# Minibinder variants against a Nudix hydrolase domain-containing protein

Target, a Nudix hydrolase domain-containing protein: MQRVDVVYALIHDEETDKILMVHNVEQNVWSLPGGAVEKGETLEEALVREVKEETGLTTVTGGLVAINEKFFEKQGNHALLFTFQANVVTGELGAEDEGEISAIEWVDRKIANERFPYYDGGFELLLEVSIPYKFQPETK

Starting binder: SERKRRFRRTARYHYEKNKKEMSPKAKDLYFRLAKYFEGDHPPNYMPVAKALNRLIRNVKDEEFKDALRNILEELQ

A model of the two together, with the target as the first chain:
């Protein structure tokens, strides 16, 4: 199996207590904004790019809040999935490719857990934790 | 590998033929796709299939679309 790294953005509006989600047309599923890390990207670069492509928002990357691991046996992929805090800097909601993303919604924690039930302790726990992420550039 | 040679011959030919009429977005999608066919490692199916479908939706030339569809079919 080949490893694929996936990033997800936890974008939480503290004033409304809502989480941003996107609807993927092809799979007909709701998820956090995110996707596969592309060749040559860091995790942070992939996260900022995917959020921009899928939601129109420019964000800065915060701490890591979850790691998930999955085998996609049909595709022959071993996935590591990294969920990060992401904070909105600017932008207006809109997907770059409506053939890929058909809806973007702010939802409460209950709906988020129903749509994306992959975290032990739910989104409630993810909103309470953070560990440092750092890309270490080559010094030489 | 055979897939990398087919990509270089066919997809690059169509890119060069069409690049003046391609949007900046479509050109970006092409180069992001092309990175998966560099080096000695086999193409990673999930991200490559996604990249192919994105490029197909963003090019106008039907011969180019057909070449990309053929590459996508070979991955399956």
């Amino acid at each position: 199996m080949q490893r694929v790294d996936v990033v997800y953005a936890l974008i939480h509006d503290e004033e409304t207590d809502k989480i941003l989600m996107v609807h993927n047309v092809e799979q007909n599923v709701w998820s956090l904004p995110g996707g596969a890390v592309e060749k040559g990207e860091t995790l942070e670069e992939a996260l900022v790019r995917e959020v921009k492509e899928e939601t129109g928002l420019t964000t800065v990357t915060g701490g890591l809040v979850a790691i998930n691991e999955k085998f996609f046996e049909k595709q022959g992929n071993h996935a590591l999935l990294f969920t990060f805090q992401a904070n909105v800097v600017t932008g207006e909601l809109g997907a770059e490719d409506e053939g890929e993303i058909s809806a973007i919604e702010w939802v409460d924690r209950k709906i988020a857990n129903e749509r994306f039930p992959y975290y032990d302790g739910g989104f409630e726990l993810l909103l309470e934790v953070s560990i440092p992420y750092k890309f270490q550039p080559e010094t030489k | 590998s055979e897939r990398k040679r087919r990509f270089r011959r066919t997809a690059r030919y169509h890119y060069e033929k069409n690049k003046k009429e391609m949007s900046p977005k479509a050109k970006d999608l092409y180069f992001r796709l092309a990175k998966y066919f560099e080096g000695d490692h086999p193409p990673n199916y999930m991200p490559v299939a996604k990249a192919l479908n994105r490029l197909i939706r963003n090019v106008k030339d039907e011969e180019f679309k057909d070449a990309l569809r053929n590459i996508l079919e070979e991955l399956q």

All complexes described here are modelled, and the binding outcomes are predicted from them rather than measured.

## The binder loop and its flanking helices

The first variant carries P43->I in a binder loop. The starting design has no reliable pose, so no contacts can be assigned to P43. Predicted binding moves upward, and the variant becomes the baseline. I43 only grazes target Q2, which explains little; removing proline may instead let the loop adopt a more suitable shape.

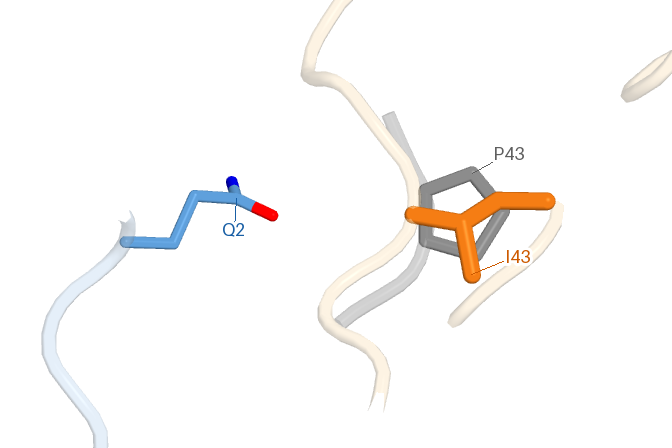
Binder P43->I beside target Q2, with the old side chain in gray, the new one in orange and the target in blue. These views use one predicted model apiece and draw its polar contacts as dashes; the text follows the consensus of the predictions, so the two can differ.

K25->L replaces a helix 2 lysine that hydrogen-bonds to the backbone of target E96. The result is predicted to be a far looser binder than the baseline. No dependable pose remains, plausibly because leucine cannot donate that bond and offers no positive charge to an acidic loop.

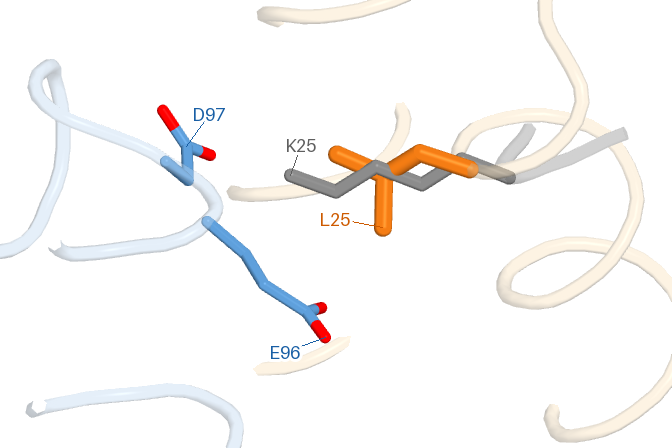
Binder K25->L with target E96 and D97.

N53->F alters a helix 3 residue in marginal contact with target E26. In silico, affinity declines sharply relative to the baseline. The binder's placement becomes uncertain. So slight a contact does not explain the loss, although a large nonpolar ring may be poorly accommodated beside glutamate.

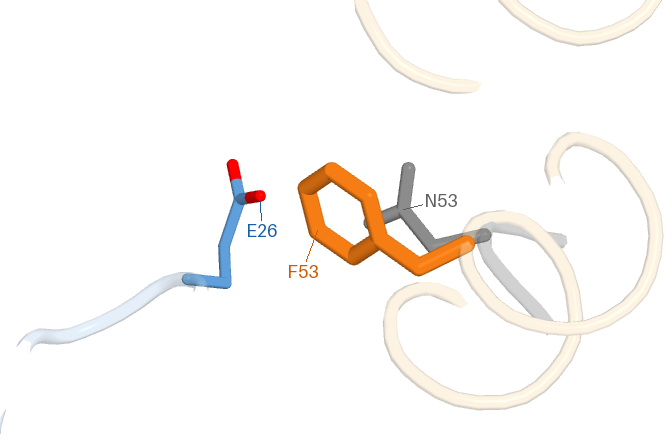
Binder N53->F with target E26.

## Helix 2 opposite target E38 and K39

R32->Q removes an arginine that forms salt bridges with target E38 and E53 while lying near the like-charged target R49. The predicted change in binding is a large decrease. The complex loses its defined pose, suggesting that the salt bridges outweigh any repulsion and that a shorter, neutral glutamine cannot replace them.

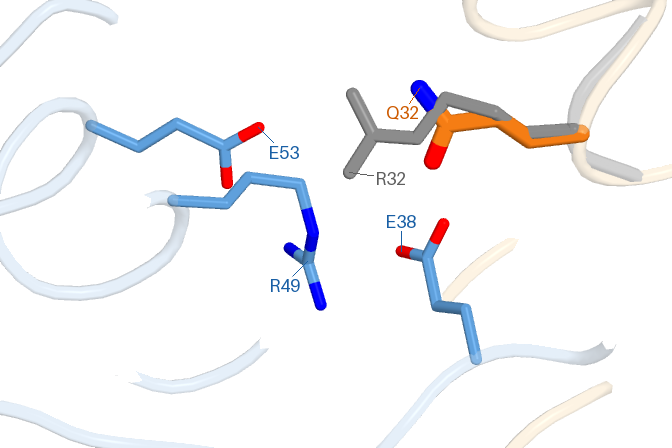
Binder R32->Q, overlaid on the earlier design's pose, with target E38, R49 and E53.

K35->D reverses the charge of a residue resting against target K39. With this mutation, the binder is expected to bind worse than the baseline. No reliable pose is found. Although aspartate could in principle attract K39, it may be too short to reproduce the packing.

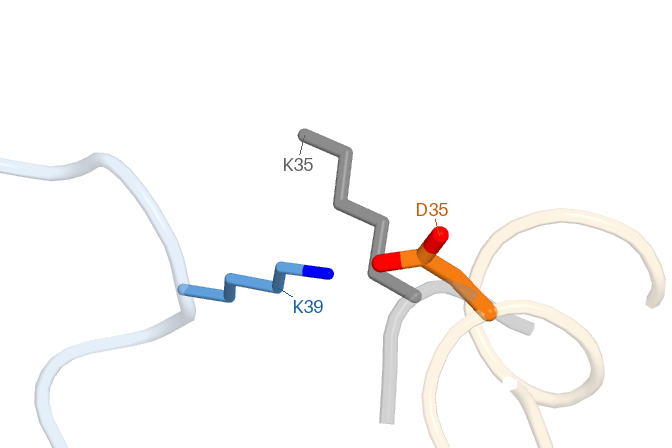
Binder K35->D with target K39.

K35->R exchanges the same lysine, still packed against target K39 in the baseline, for arginine. Predicted binding shows no clear movement, and K35 stays. R35 preserves the packing and adds a hydrogen bond to the K39 backbone without evident benefit. Either long, basic side chain appears adequate.

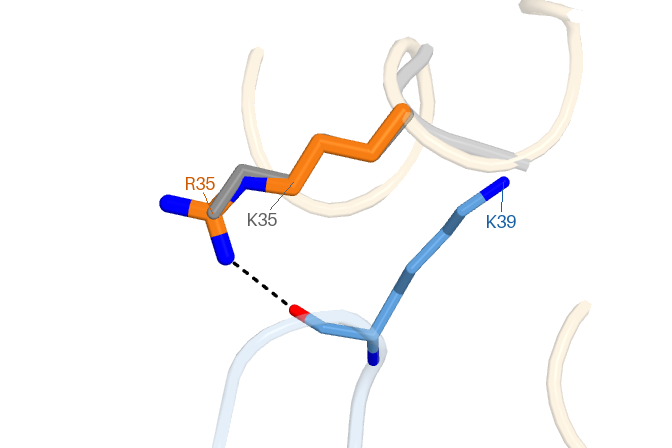
Binder K35->R with target K39.

## The target's acidic loop and N-terminus

R57->M replaces a helix 3 arginine that forms salt bridges with target D97 and E100 and lies against G99. This variant is modelled as a much looser binder than the baseline. It lacks a settled pose, probably because methionine keeps much of the length but none of the charge suited to this loop.

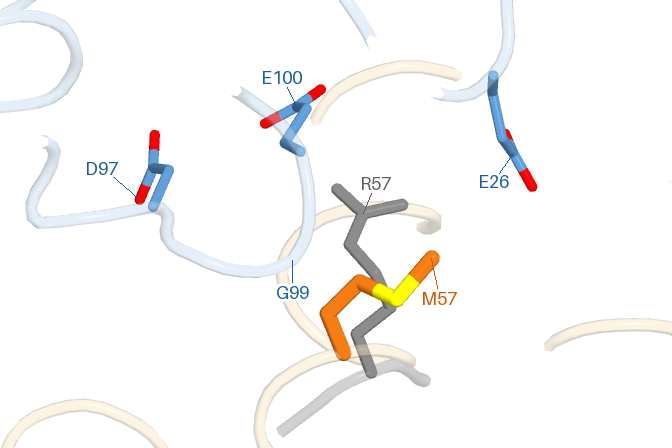
Binder R57->M with target E26, D97, G99 and E100.

K25->R changes the helix 2 lysine that donates a hydrogen bond to the backbone of target E96. Computed affinity improves greatly, and the baseline becomes P43->I/K25->R. R25 forms salt bridges with target E53 and E96 and packs against E96. Its longer reach and broad guanidinium group probably let it span acidic residues in both a helix and a loop, which neither lysine nor leucine achieves.

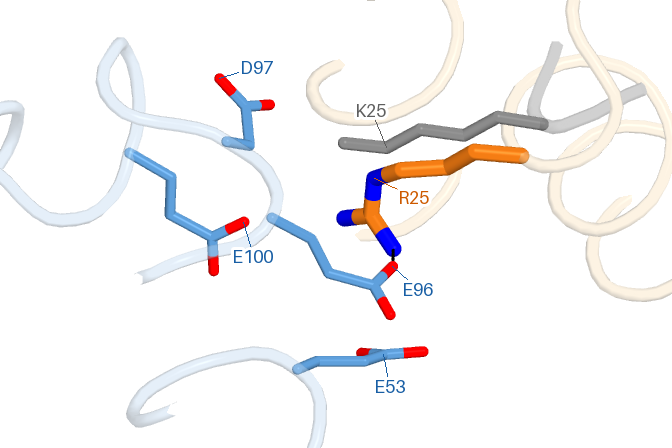
Binder K25->R with target E53, E96, D97 and E100.

P42->R substitutes a binder loop proline that brushes target Q2. The predicted effect is a decrease in binding, so P42 is retained. The variant gains a backbone hydrogen bond between R42 and target Q2, and a salt bridge between binder R57 and target E26. These gains do not explain the decline; proline's rigidity may be useful at this position.

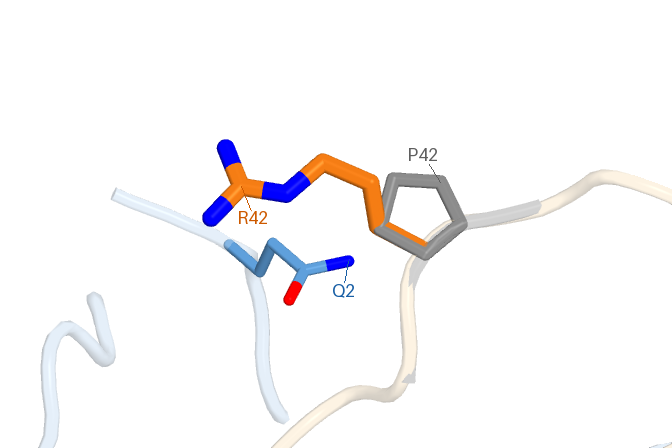
Binder P42->R with target Q2.

N58->D modifies a helix 3 asparagine hydrogen-bonded to target D97. If this mutation is made, the binder is predicted to bind far worse. Its position on the target becomes unresolved. Aspartate has nearly the same shape, so the likely cause is the exchange of a hydrogen-bond donor for a negative charge facing D97.

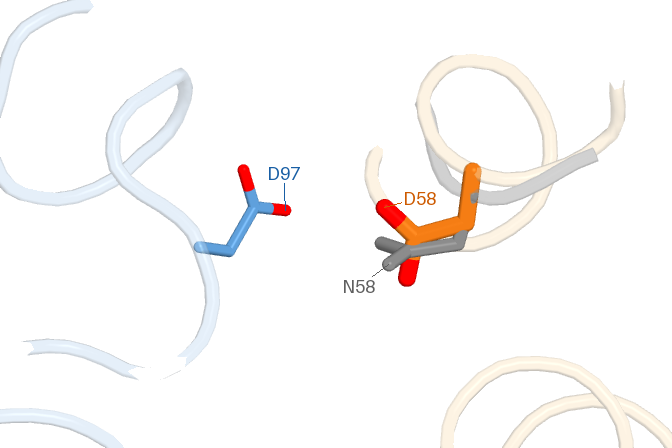
Binder N58->D, overlaid on the earlier design's pose, with target D97.

## Binder helices 1 and 2 and the loop

R12->K affects a helix 1 residue with no persistent target contact. Predicted binding stays about level, and the mutation is not carried forward. K12 likewise makes no lasting contact, consistent with a conservative exchange away from the interface.

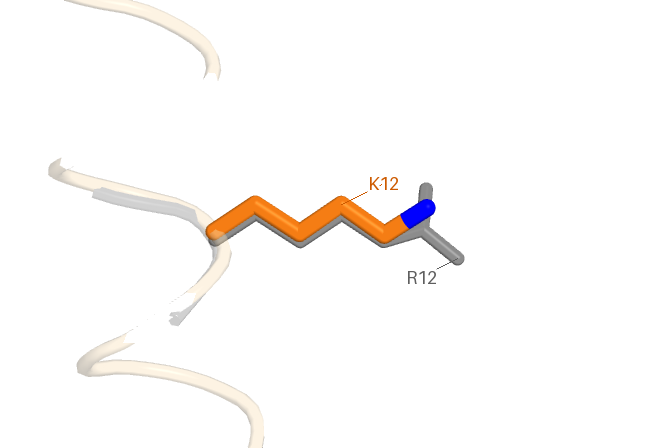
Binder R12->K, with no target residue near enough to be drawn.

K35->L places leucine where the helix 2 lysine leans on target K39. The resulting binder is predicted to hold the target far more loosely than the baseline. No trustworthy pose emerges. Together with the aspartate and arginine variants, this suggests that the site favors length and positive charge, and that hydrophobicity alone is insufficient.

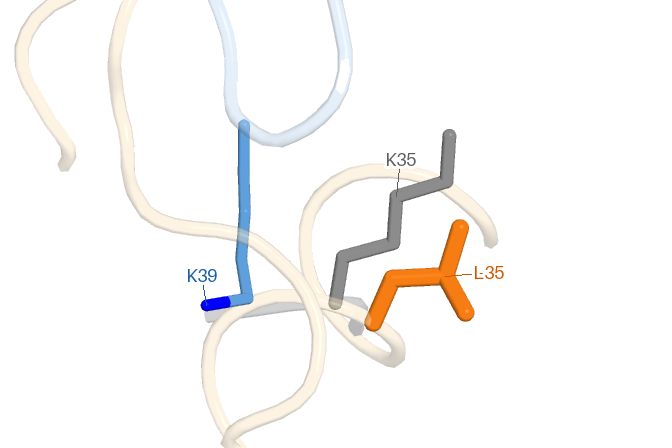
Binder K35->L, overlaid on the earlier design's pose, with target K39.

N44->R replaces a loop asparagine that packs against target Q2 and hydrogen-bonds to target N77 and the backbone of target R3. Modelled affinity falls far below the baseline. The pose is no longer well defined. A compact amide probably suits these neighbouring strand residues, whereas arginine may be too long to keep the same bonding geometry.

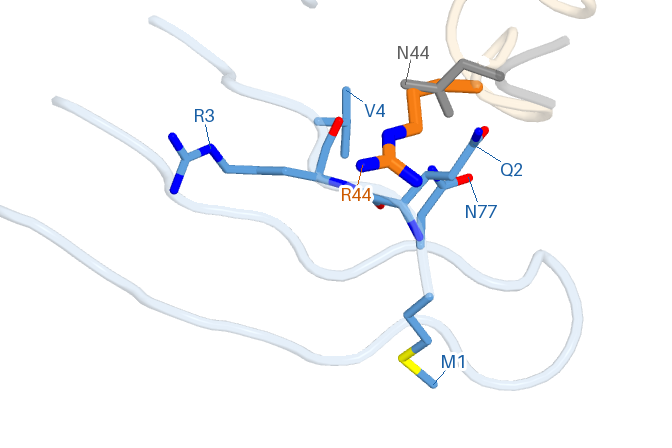
Binder N44->R, overlaid on the earlier design's pose, with target M1, Q2, R3, V4 and N77.

## Helix 3 opposite target E26 and E38

N53->H changes the asparagine that lightly contacts target E26. The predicted change in binding is negligible, and N53 is kept. H53 touches E26 just as lightly, while binder R57 gains a salt bridge with that glutamate. Histidine may be tolerated where phenylalanine is not because it is smaller and polar.

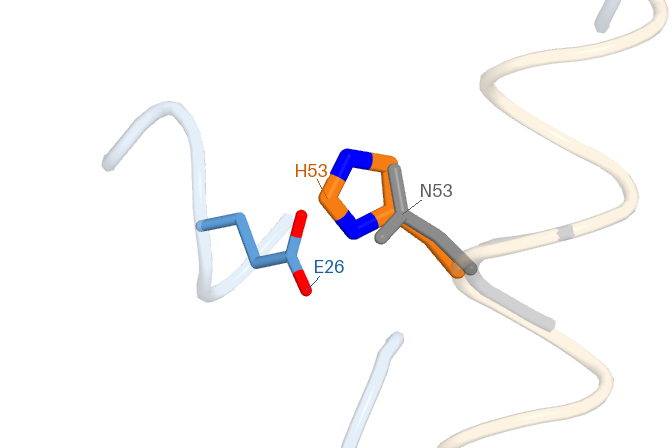
Binder N53->H with target E26.

A51->I enlarges a helix 3 alanine that has no stable contact with the target. With isoleucine here, the binder is expected to bind far better, and the mutation joins the baseline. I51 packs against target E38, and contacts shift elsewhere. Binder R25 moves a salt bridge from target E96 to D97, and binder M46 trades packing against target Q75 for V4. Binder P47 meets target A36, while binder K35 no longer packs against target K39. Isoleucine may fill a gap beside the aliphatic part of E38 and reseat the binder.

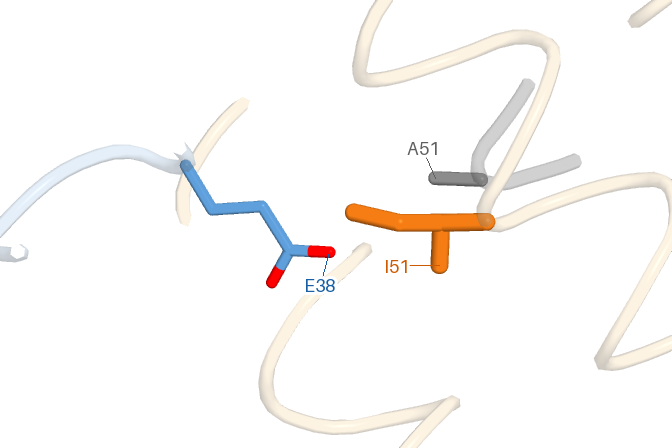
Binder A51->I with target E38.

I51->Y substitutes tyrosine for the isoleucine now lying against target E38. Predicted binding moves steeply downward, so I51 remains. The variant cannot be placed reliably. The three residues compared here suggest a preferred size, with alanine underfilling the space and tyrosine crowding it.

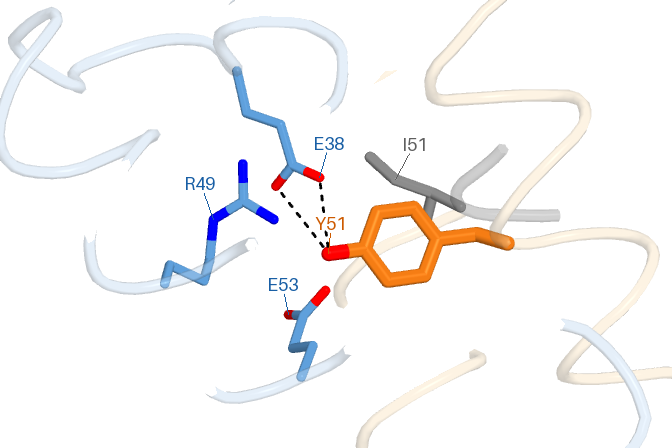
Binder I51->Y with target E38, R49 and E53.

## The interface as a whole

The best design overall is K25->R/P43->I/A51->I. It has a confidently modelled interface and is predicted to bind far better than the starting design.

Final binder: SERKRRFRRTARYHYEKNKKEMSPRAKDLYFRLAKYFEGDHPINYMPVAKILNRLIRNVKDEEFKDALRNILEELQ

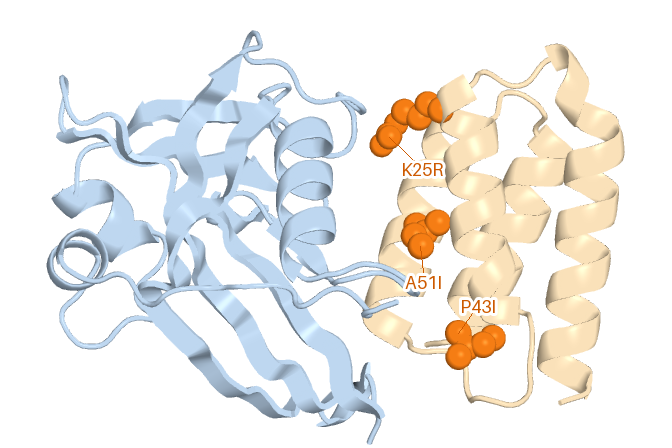
The final complex, with the target in pale blue, the binder in pale orange and the side chains that differ from the start as orange spheres.

The predictions favor a binder that presents long, basic side chains to the target's acidic surface. Binder R25 pairs with target E53 and D97, binder R32 with E38 and E53, and binder R57 with E26. Arginine outperforms lysine at position 25, while either serves at position 35, a comparison made before A51->I. Binder K50 and R54 also form salt bridges, both reaching target E50 and E54, although no variant tests them.

Small neutral amides are favored at binder positions 44 and 58, where they hydrogen-bond to target strand residues and to target D97, respectively. Position 51 favors a medium-sized hydrophobic residue, and position 53 a modest polar one. In the loop, isoleucine is preferred to proline at 43, but proline to arginine at 42. Binder Y36, Y45, M46 and P47 supply further packing whose importance is untested.

The predictions disfavor removing the positive charge at binder positions 25, 32, 35 or 57, placing an acid opposite target D97, and introducing bulky residues such as arginine at 44, tyrosine at 51 or phenylalanine at 53.